# Designing a minibinder for a Novosphingobium AcrR family transcriptional regulator

Target sequence: MARPLSVTDAQVLDATAAVLAELGPHELSISEIARRVGLSRAAITQRFGNLDDLKRRLMDRMVVEFETRMQAIVVEPGAAGLIRVAELLGTMIGKRERFTNFMYRYHTSIQDPILMVLEERRGEALRALIARAMPPIAIEKAAAVDAFMAHMTGSMMNWHTSQHPDAAEFLRERAIVWVRLARIPLDEAGL

Starting binder sequence: NEKTEELIAEFFNASNIVMDGDDDDDEIEEIEEYLENFLEDGDDVDEDDKTFAIYILAFIRLFS

Modelled complex:
Amino acid sequence: MARPLSVTDAQVLDATAAVLAELGPHELSISEIARRVGLSRAAITQRFGNLDDLKRRLMDRMVVEFETRMQAIVVEPGAAGLIRVAELLGTMIGKRERFTNFMYRYHTSIQDPILMVLEERRGEALRALIARAMPPIAIEKAAAVDAFMAHMTGSMMNWHTSQHPDAAEFLRERAIVWVRLARIPLDEAGL
Amino acid sequence: NEKTEELIAEFFNASNIVMDGDDDDDEIEEIEEYLENFLEDGDDVDEDDKTFAIYILAFIRLFS
Repeated sequence: MARPLSVTDAQVLDATAAVLAELGPHELSISEIARRVGLSRAAITQRFGNLDDLKRRLMDRMVVEFETRMQAIVVEPGAAGLIRVAELLGTMIGKRERFTNFMYRYHTSIQDPILMVLEERRGEALRALIARAMPPIAIEKAAAVDAFMAHMTGSMMNWHTSQHPDAAEFLRERAIVWVRLARIPLDEAGL
Repeated sequence: NEKTEELIAEFFNASNIVMDGDDDDDEIEEIEEYLENFLEDGDDVDEDDKTFAIYILAFIRLFS
């Protein structure tokens, strides 16, 4: 029924991201985006609405890019997969100071509806990654995923108060403990 | 791959800073510098990772 678009919504959003990345937010305008994609200003506003509407579409696209990459992470079910997830979590929390600031402000910042959706989608992506790494064990998978996440969260707090310099190494060792408690076989070559 | 995992971590850090709403200019500048160098060194980086890096930079600049 509808004709295929010569310039896709994704192409417009990519150009919007490029303007922001190259020129900054003060240079972001419907006119600059239209110029980059070869559309009129009116064509952009008919498809996306005003600049604030376009920014909201860009935000959703950013989260989709993140979700796609999280889903593409390859992990094997088993000890190696869970340990790899723990190492990734350590990389994500970064430096000790950043983690402190995040935990302190997490409660006060999550009141923004847009940022709350971002936090929910990030959390769902992390739980899905754990689920892909989780082998069959004595309890239901959902409960096992919850238990592993709780163990990692507690381990992040313990790392934060420790003298250990490297979050990823710390969480890796804590994942090995969890794997042994859960009676998941360890691969001698992988550890 | 290792570069994709680093970008995922940078997005986590950038979104944490945005959620924080605090004056974290030094931390955000470190992330921006990493991403700009990432894009400059693009010979051994696939196009999907370049796109993701551009979106992370755009995210930072939109909210910072």

All structures and binding effects described here are computed predictions, not laboratory measurements.

## Step 1: N16S + L62F

Binder Asn16 touches target Phe102 and hydrogen-bonds to Arg122, while binder Leu62 rests on target Leu20 and Lys55.

The pair is expected to reduce affinity, so the starting design remains the incumbent. Ser16 keeps the old contacts and Phe62 also reaches target Leu28 and Leu58, which leaves the decline unexplained.

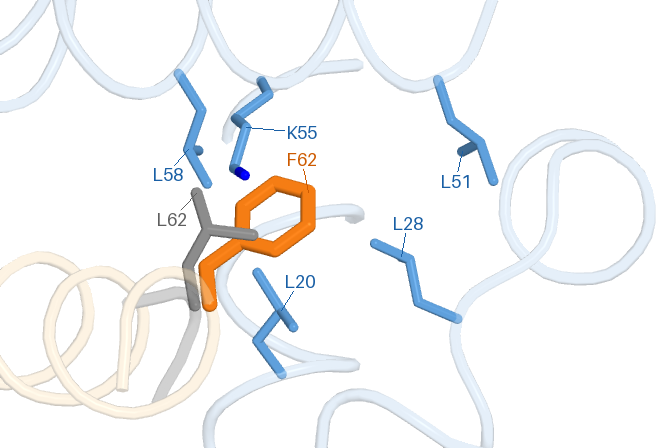
L62F beside target Leu20, Leu28, Lys55 and Leu58, with the old side chain gray, the new one orange and target residues blue. Each close-up shows one of several predicted models, with close polar atoms joined by dashes; a bond that most other predictions lack is treated as absent in the text.

## Step 2: F12W

Binder Phe12 lies against target Met92 and Arg122, with a backbone hydrogen bond to the latter.

This substitution is expected to enhance affinity and is carried forward. Trp12 preserves those interactions and adds target Phe66, probably because its larger ring fills the hydrophobic space better.

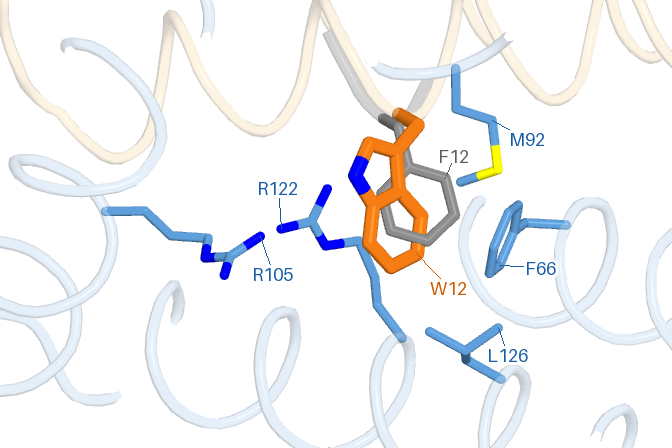
F12W among target Phe66, Met92, Arg122 and Leu126.

## Step 3: S15E + E27D

Binder Ser15 sits against target Arg122. Binder Glu27 forms a salt bridge with target Arg98 and a hydrogen bond with Asn101.

Predicted affinity falls sharply. Glu15 pairs with target Arg105 and Arg122, but the shorter Asp27 loses its bridge, and Trp12 separates from Phe66 and Arg122. The new charge pairs may come at the tryptophan's expense.

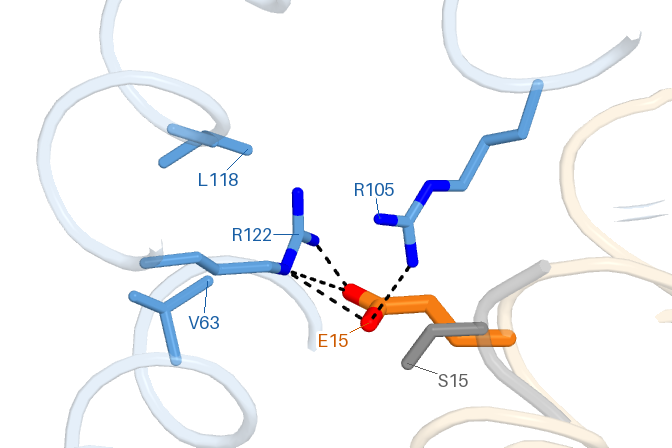
S15E near target Arg105 and Arg122.

## Step 4: N13I + D48E

Binder Asn13 hydrogen-bonds to the backbone of target Met92 and touches Arg98. Binder Asp48 makes a backbone hydrogen bond with target Arg69.

Enhanced affinity is expected, and both substitutions join the incumbent. Glu48 retains the bond, Ile13 settles against target Met92 and Gly94, and Trp12 now reaches Leu126. Better nonpolar packing is a plausible cause, though neither change is tested alone.

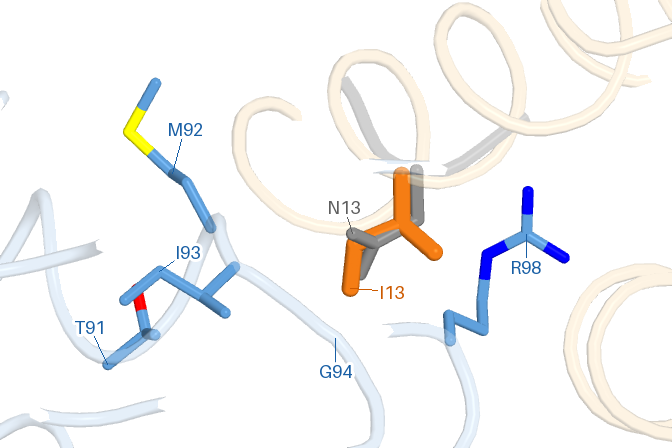
N13I beside target Met92, Gly94 and Arg98.

## Step 5: N1Y + E5Q + M19Y + Y55A

Binder Asn1 grazes the target, Glu5 pairs with target Arg84, and Met19 contacts target Arg105, Ile110, Leu115 and Glu119. Binder Tyr55 hydrogen-bonds to target Leu13 and Asp14 while nestling among Ala17, Leu58, Arg61, Met62 and Glu65.

The combination is expected to reduce affinity greatly, and no reliable binding pose emerges. Removing the well-anchored tyrosine is the obvious suspect, but the other changes could contribute.

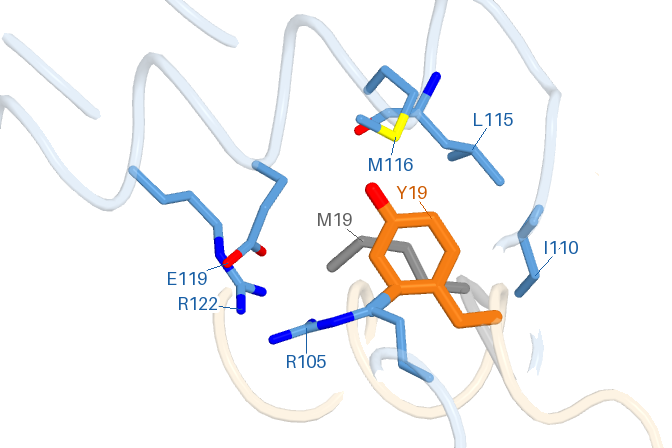
M19Y near target Arg105, Ile110, Leu115 and Glu119.

## Step 6: F11N + I13A + I54L + A58T

Binder Phe11 contacts target Phe66 and Leu118, and Ile13 contacts Met92 and Gly94. Binder Ile54 and Ala58 both meet target Ala17, with Ala58 also touching Leu20.

A large drop in affinity is expected. The binder shifts: Ala13 leaves target Met92, Asn11 leaves Leu118, and Leu54 and Thr58 both move off Ala17. Lost hydrophobic surface and crowding at position 58 could each be responsible.

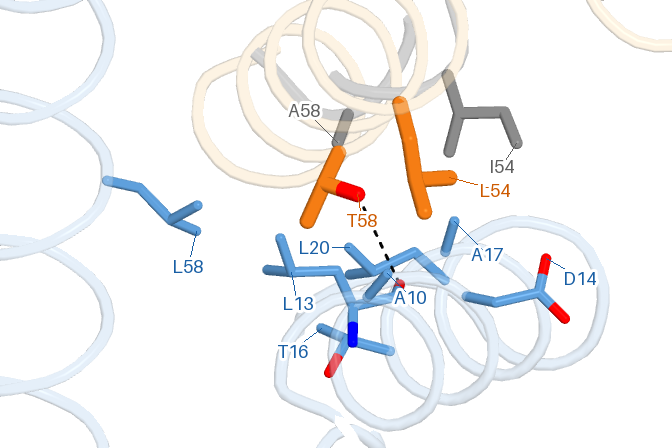
A58T and I54L near target Leu13, Thr16, Ala17 and Leu20.

## Step 7: M19L

Binder Met19 spans target Arg105, Ile110, Leu115 and Glu119.

Expected affinity is essentially unchanged, and the incumbent keeps methionine. Leu19 holds only target Leu115 and Glu119, suggesting that the longer reach adds little.

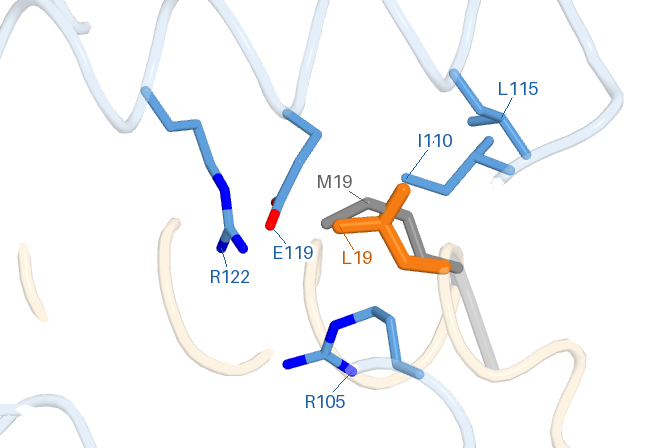
M19L beside target Ile110, Leu115 and Glu119.

## Step 8: N16F + M19V

Binder Asn16 touches target Arg105 and hydrogen-bonds to Arg122, and Met19 occupies the neighboring patch around target Leu115.

Together these are expected to reduce affinity substantially. Phe16 lies against target Phe102, Glu119 and Arg122 but cannot supply the side-chain hydrogen bond, and Trp12 loses its backbone bond too. Val19 makes no lasting contact, perhaps because it is too short.

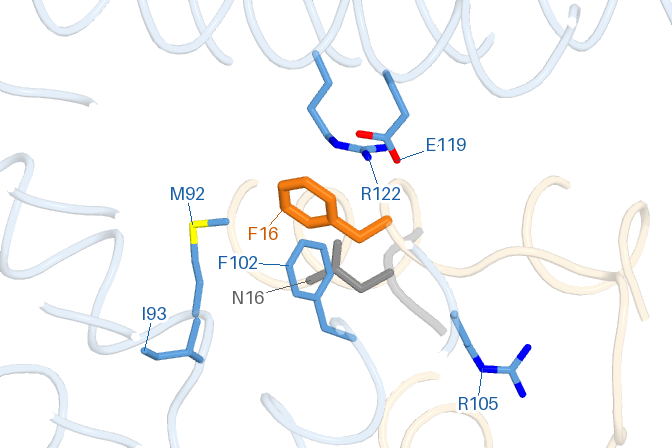
N16F among target Phe102, Arg105, Glu119 and Arg122.

## Step 9: K3I + I8V + N16D + I54T

Binder Lys3 has no stable partner, and Ile8 contacts target Arg69, Met70 and Ile73. Binder Asn16 sits by target Arg105 and Arg122, and Ile54 by Ala17.

This set is expected to enhance affinity and becomes the incumbent. Asp16 forms salt bridges with both arginines, an appealing explanation, although its contribution is not isolated. Val8 trades target Ile73 for Phe66, Thr54 stays on Ala17, and Ile3 remains unengaged.

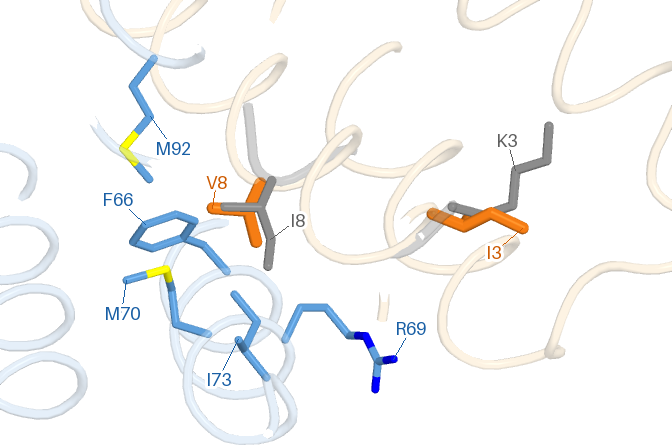
I8V and K3I, shown with target Phe66, Arg69, Met70 and Ile73.

## Step 10: I13L + F52H + L57E + A58V

Binder Ile13 rests on target Met92, and Phe52 on Glu65, Phe66 and Arg69. Binder Leu57 covers target Ala21, while Ala58 meets Ala17 and Leu20.

The variant is expected to bind far more weakly, and its placement is uncertain. Making positions 52 and 57 polar may weaken packing, and valine may crowd position 58, but there are no dependable contacts to check.

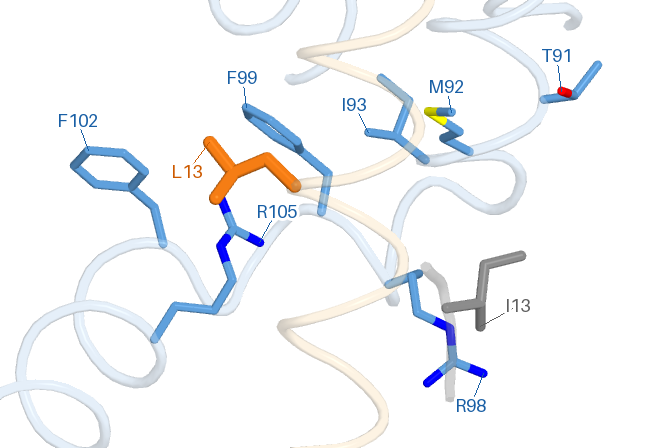
I13L overlaid on the incumbent's pose, near target Thr91, Met92 and Arg98.

## Step 11: W12D + I13T + E48V + T51S

Binder Trp12 contacts target Phe66, Met92, Arg122 and Leu126, with Ile13 also on Met92. Binder Glu48 and Thr51 only brush the target.

Affinity is expected to fall steeply. Asp12 gains a salt bridge with target Arg122 but gives up Phe66 and Leu126, and Thr13 moves from Met92 to Arg98. Val48 meets target Arg69, while Ser51 stays peripheral. A charge pair seems a poor replacement for the large ring.

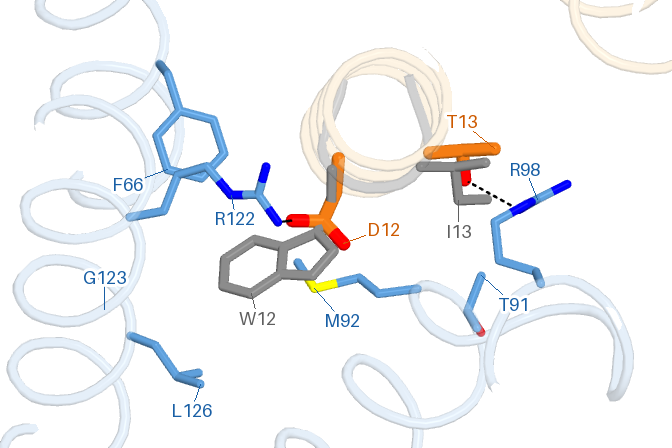
W12D and I13T among target Phe66, Met92, Arg98, Arg122 and Leu126.

## Step 12: I13V + E48N

Binder Ile13 leans on target Met92, and Glu48 lightly touches Arg69.

Reduced affinity is expected. Val13 still meets Met92 and Asn48 makes a backbone hydrogen bond with Arg69, though binder Thr4 loses its bond to that arginine. Valine may cover Met92 less well, but the contacts give no clear answer.

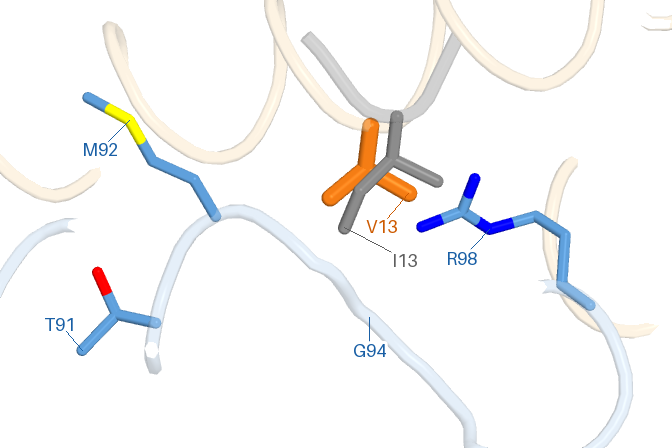
I13V beside target Thr91, Met92 and Gly94.

## Step 13: F11Y + I17V + E27N + F52Q

Binder Phe11 contacts target Phe66 and Leu118, and Phe52 lies along Glu65, Phe66 and Arg69. Binder Ile17 and Glu27 both touch target Arg98, the glutamate through a salt bridge.

Here the model predicts a severe loss of affinity and finds no trustworthy pose. Added polarity on both sides of target Phe66 may be costly, as may removing the charge at position 27.

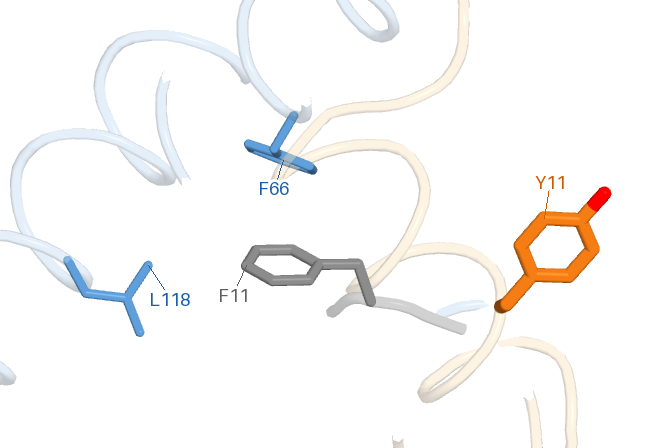
F11Y overlaid on the incumbent's pose, beside target Phe66 and Leu118.

## Step 14: D20G + F59L

Binder Asp20 touches target Asn101, and binder Phe59 contacts target Met59, Met62 and Leu118.

These substitutions are expected to reduce affinity. Leu59 keeps the methionines but misses Leu118, Gly20 only skims the surface, and Asp16 loses its bridge to target Arg105. Either the smaller hydrophobe or glycine's tendency to loosen helices could be the cause.

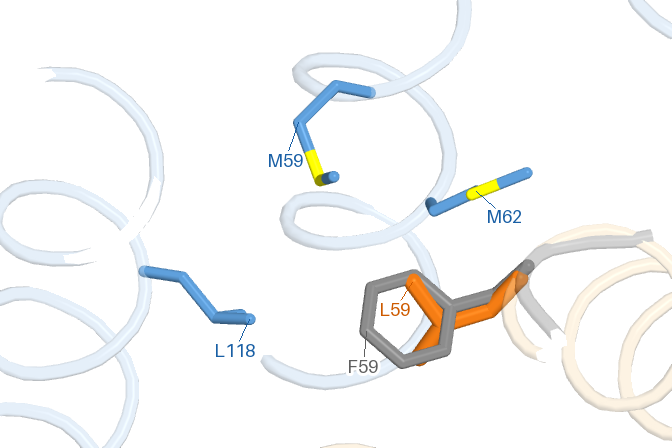
F59L against target Met59, Met62 and Leu118.

## Step 15: Y55K

Binder Tyr55 hydrogen-bonds to target Leu13 and Asp14, and is surrounded by Ala17, Leu58, Arg61, Met62 and Glu65.

Lysine is expected to reduce affinity. It forms salt bridges with target Asp14 and Glu65, but abandons Ala17, Leu58 and the hydrogen bonds to the backbone, and approaches the positive Arg61. The site apparently values tyrosine's shape and hydroxyl over a charge.

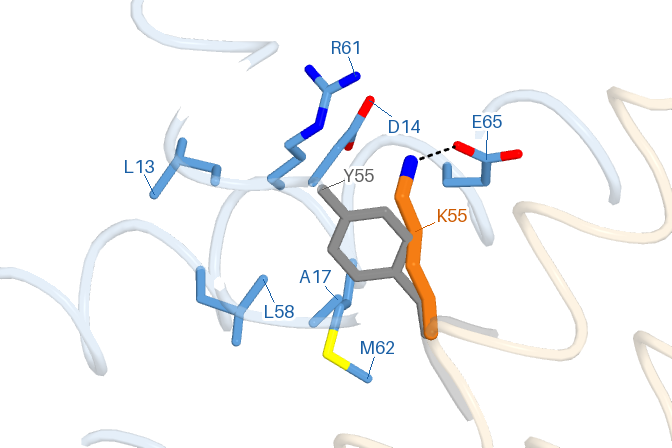
Y55K among target Asp14, Leu58, Arg61, Met62 and Glu65.

## Step 16: F11M + I13L

Binder Phe11 sits against target Phe66 and Leu118, and Ile13 against Met92.

Expected affinity declines. Met11 keeps both partners and adds target Met62, while Leu13 leaves Met92 for Gly94. Side-chain shape seems to matter even among hydrophobes, though either substitution could be responsible.

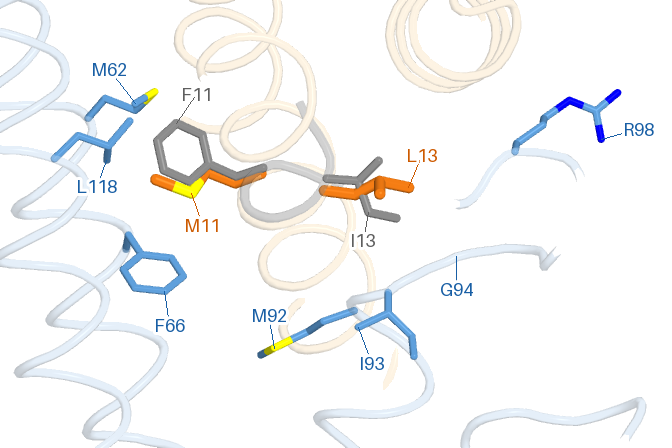
F11M and I13L near target Met62, Phe66, Met92, Gly94 and Leu118.

## The resulting design

The best design comes from step 9 and carries K3I + I8V + F12W + N13I + N16D + D48E + I54T. It is expected to have much higher affinity than the starting binder, and its interface is predicted with confidence.

Final binder sequence: NEITEELVAEFWIASDIVMDGDDDDDEIEEIEEYLENFLEDGDDVDEEDKTFATYILAFIRLFS

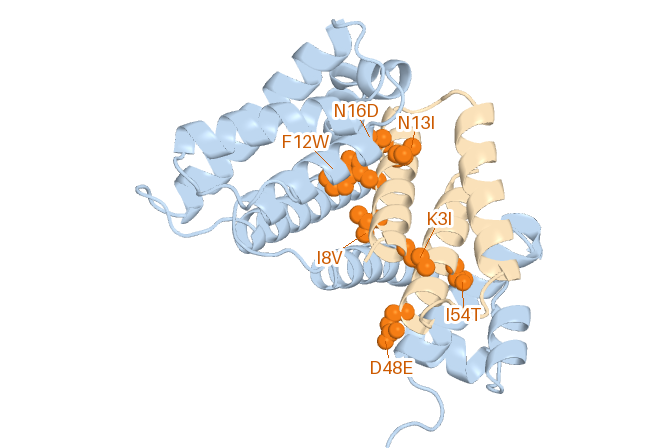
The whole complex, with the target pale blue, the binder pale orange and side chains that differ from the start as orange spheres.

## What this target wants

The predictions favor an interface carried by the binder's first and third helices. On the first, Trp12 fits among target Phe66, Met92, Arg122 and Leu126, and is the only substitution shown to help by itself. The favored designs flank it with Phe11 and Ile13, place Asp16 between target Arg105 and Arg122, and reach target Leu115 with methionine or leucine at position 19. On the second helix, Glu27 pairs with target Arg98.

On the third helix, the clearest preference is Tyr55, which combines ring packing with hydrogen bonds. Evidence from combined substitutions also favors aromatic Phe52 and Phe59, nonpolar Leu57, and a small Ala58 against target Ala17 and Leu20.

The predictions argue against trading ring packing for salt bridges and, more tentatively, against polar residues around target Phe66, a bulky residue at binder position 16 or a short one at 19. Extra contacts alone do not guarantee better predicted affinity.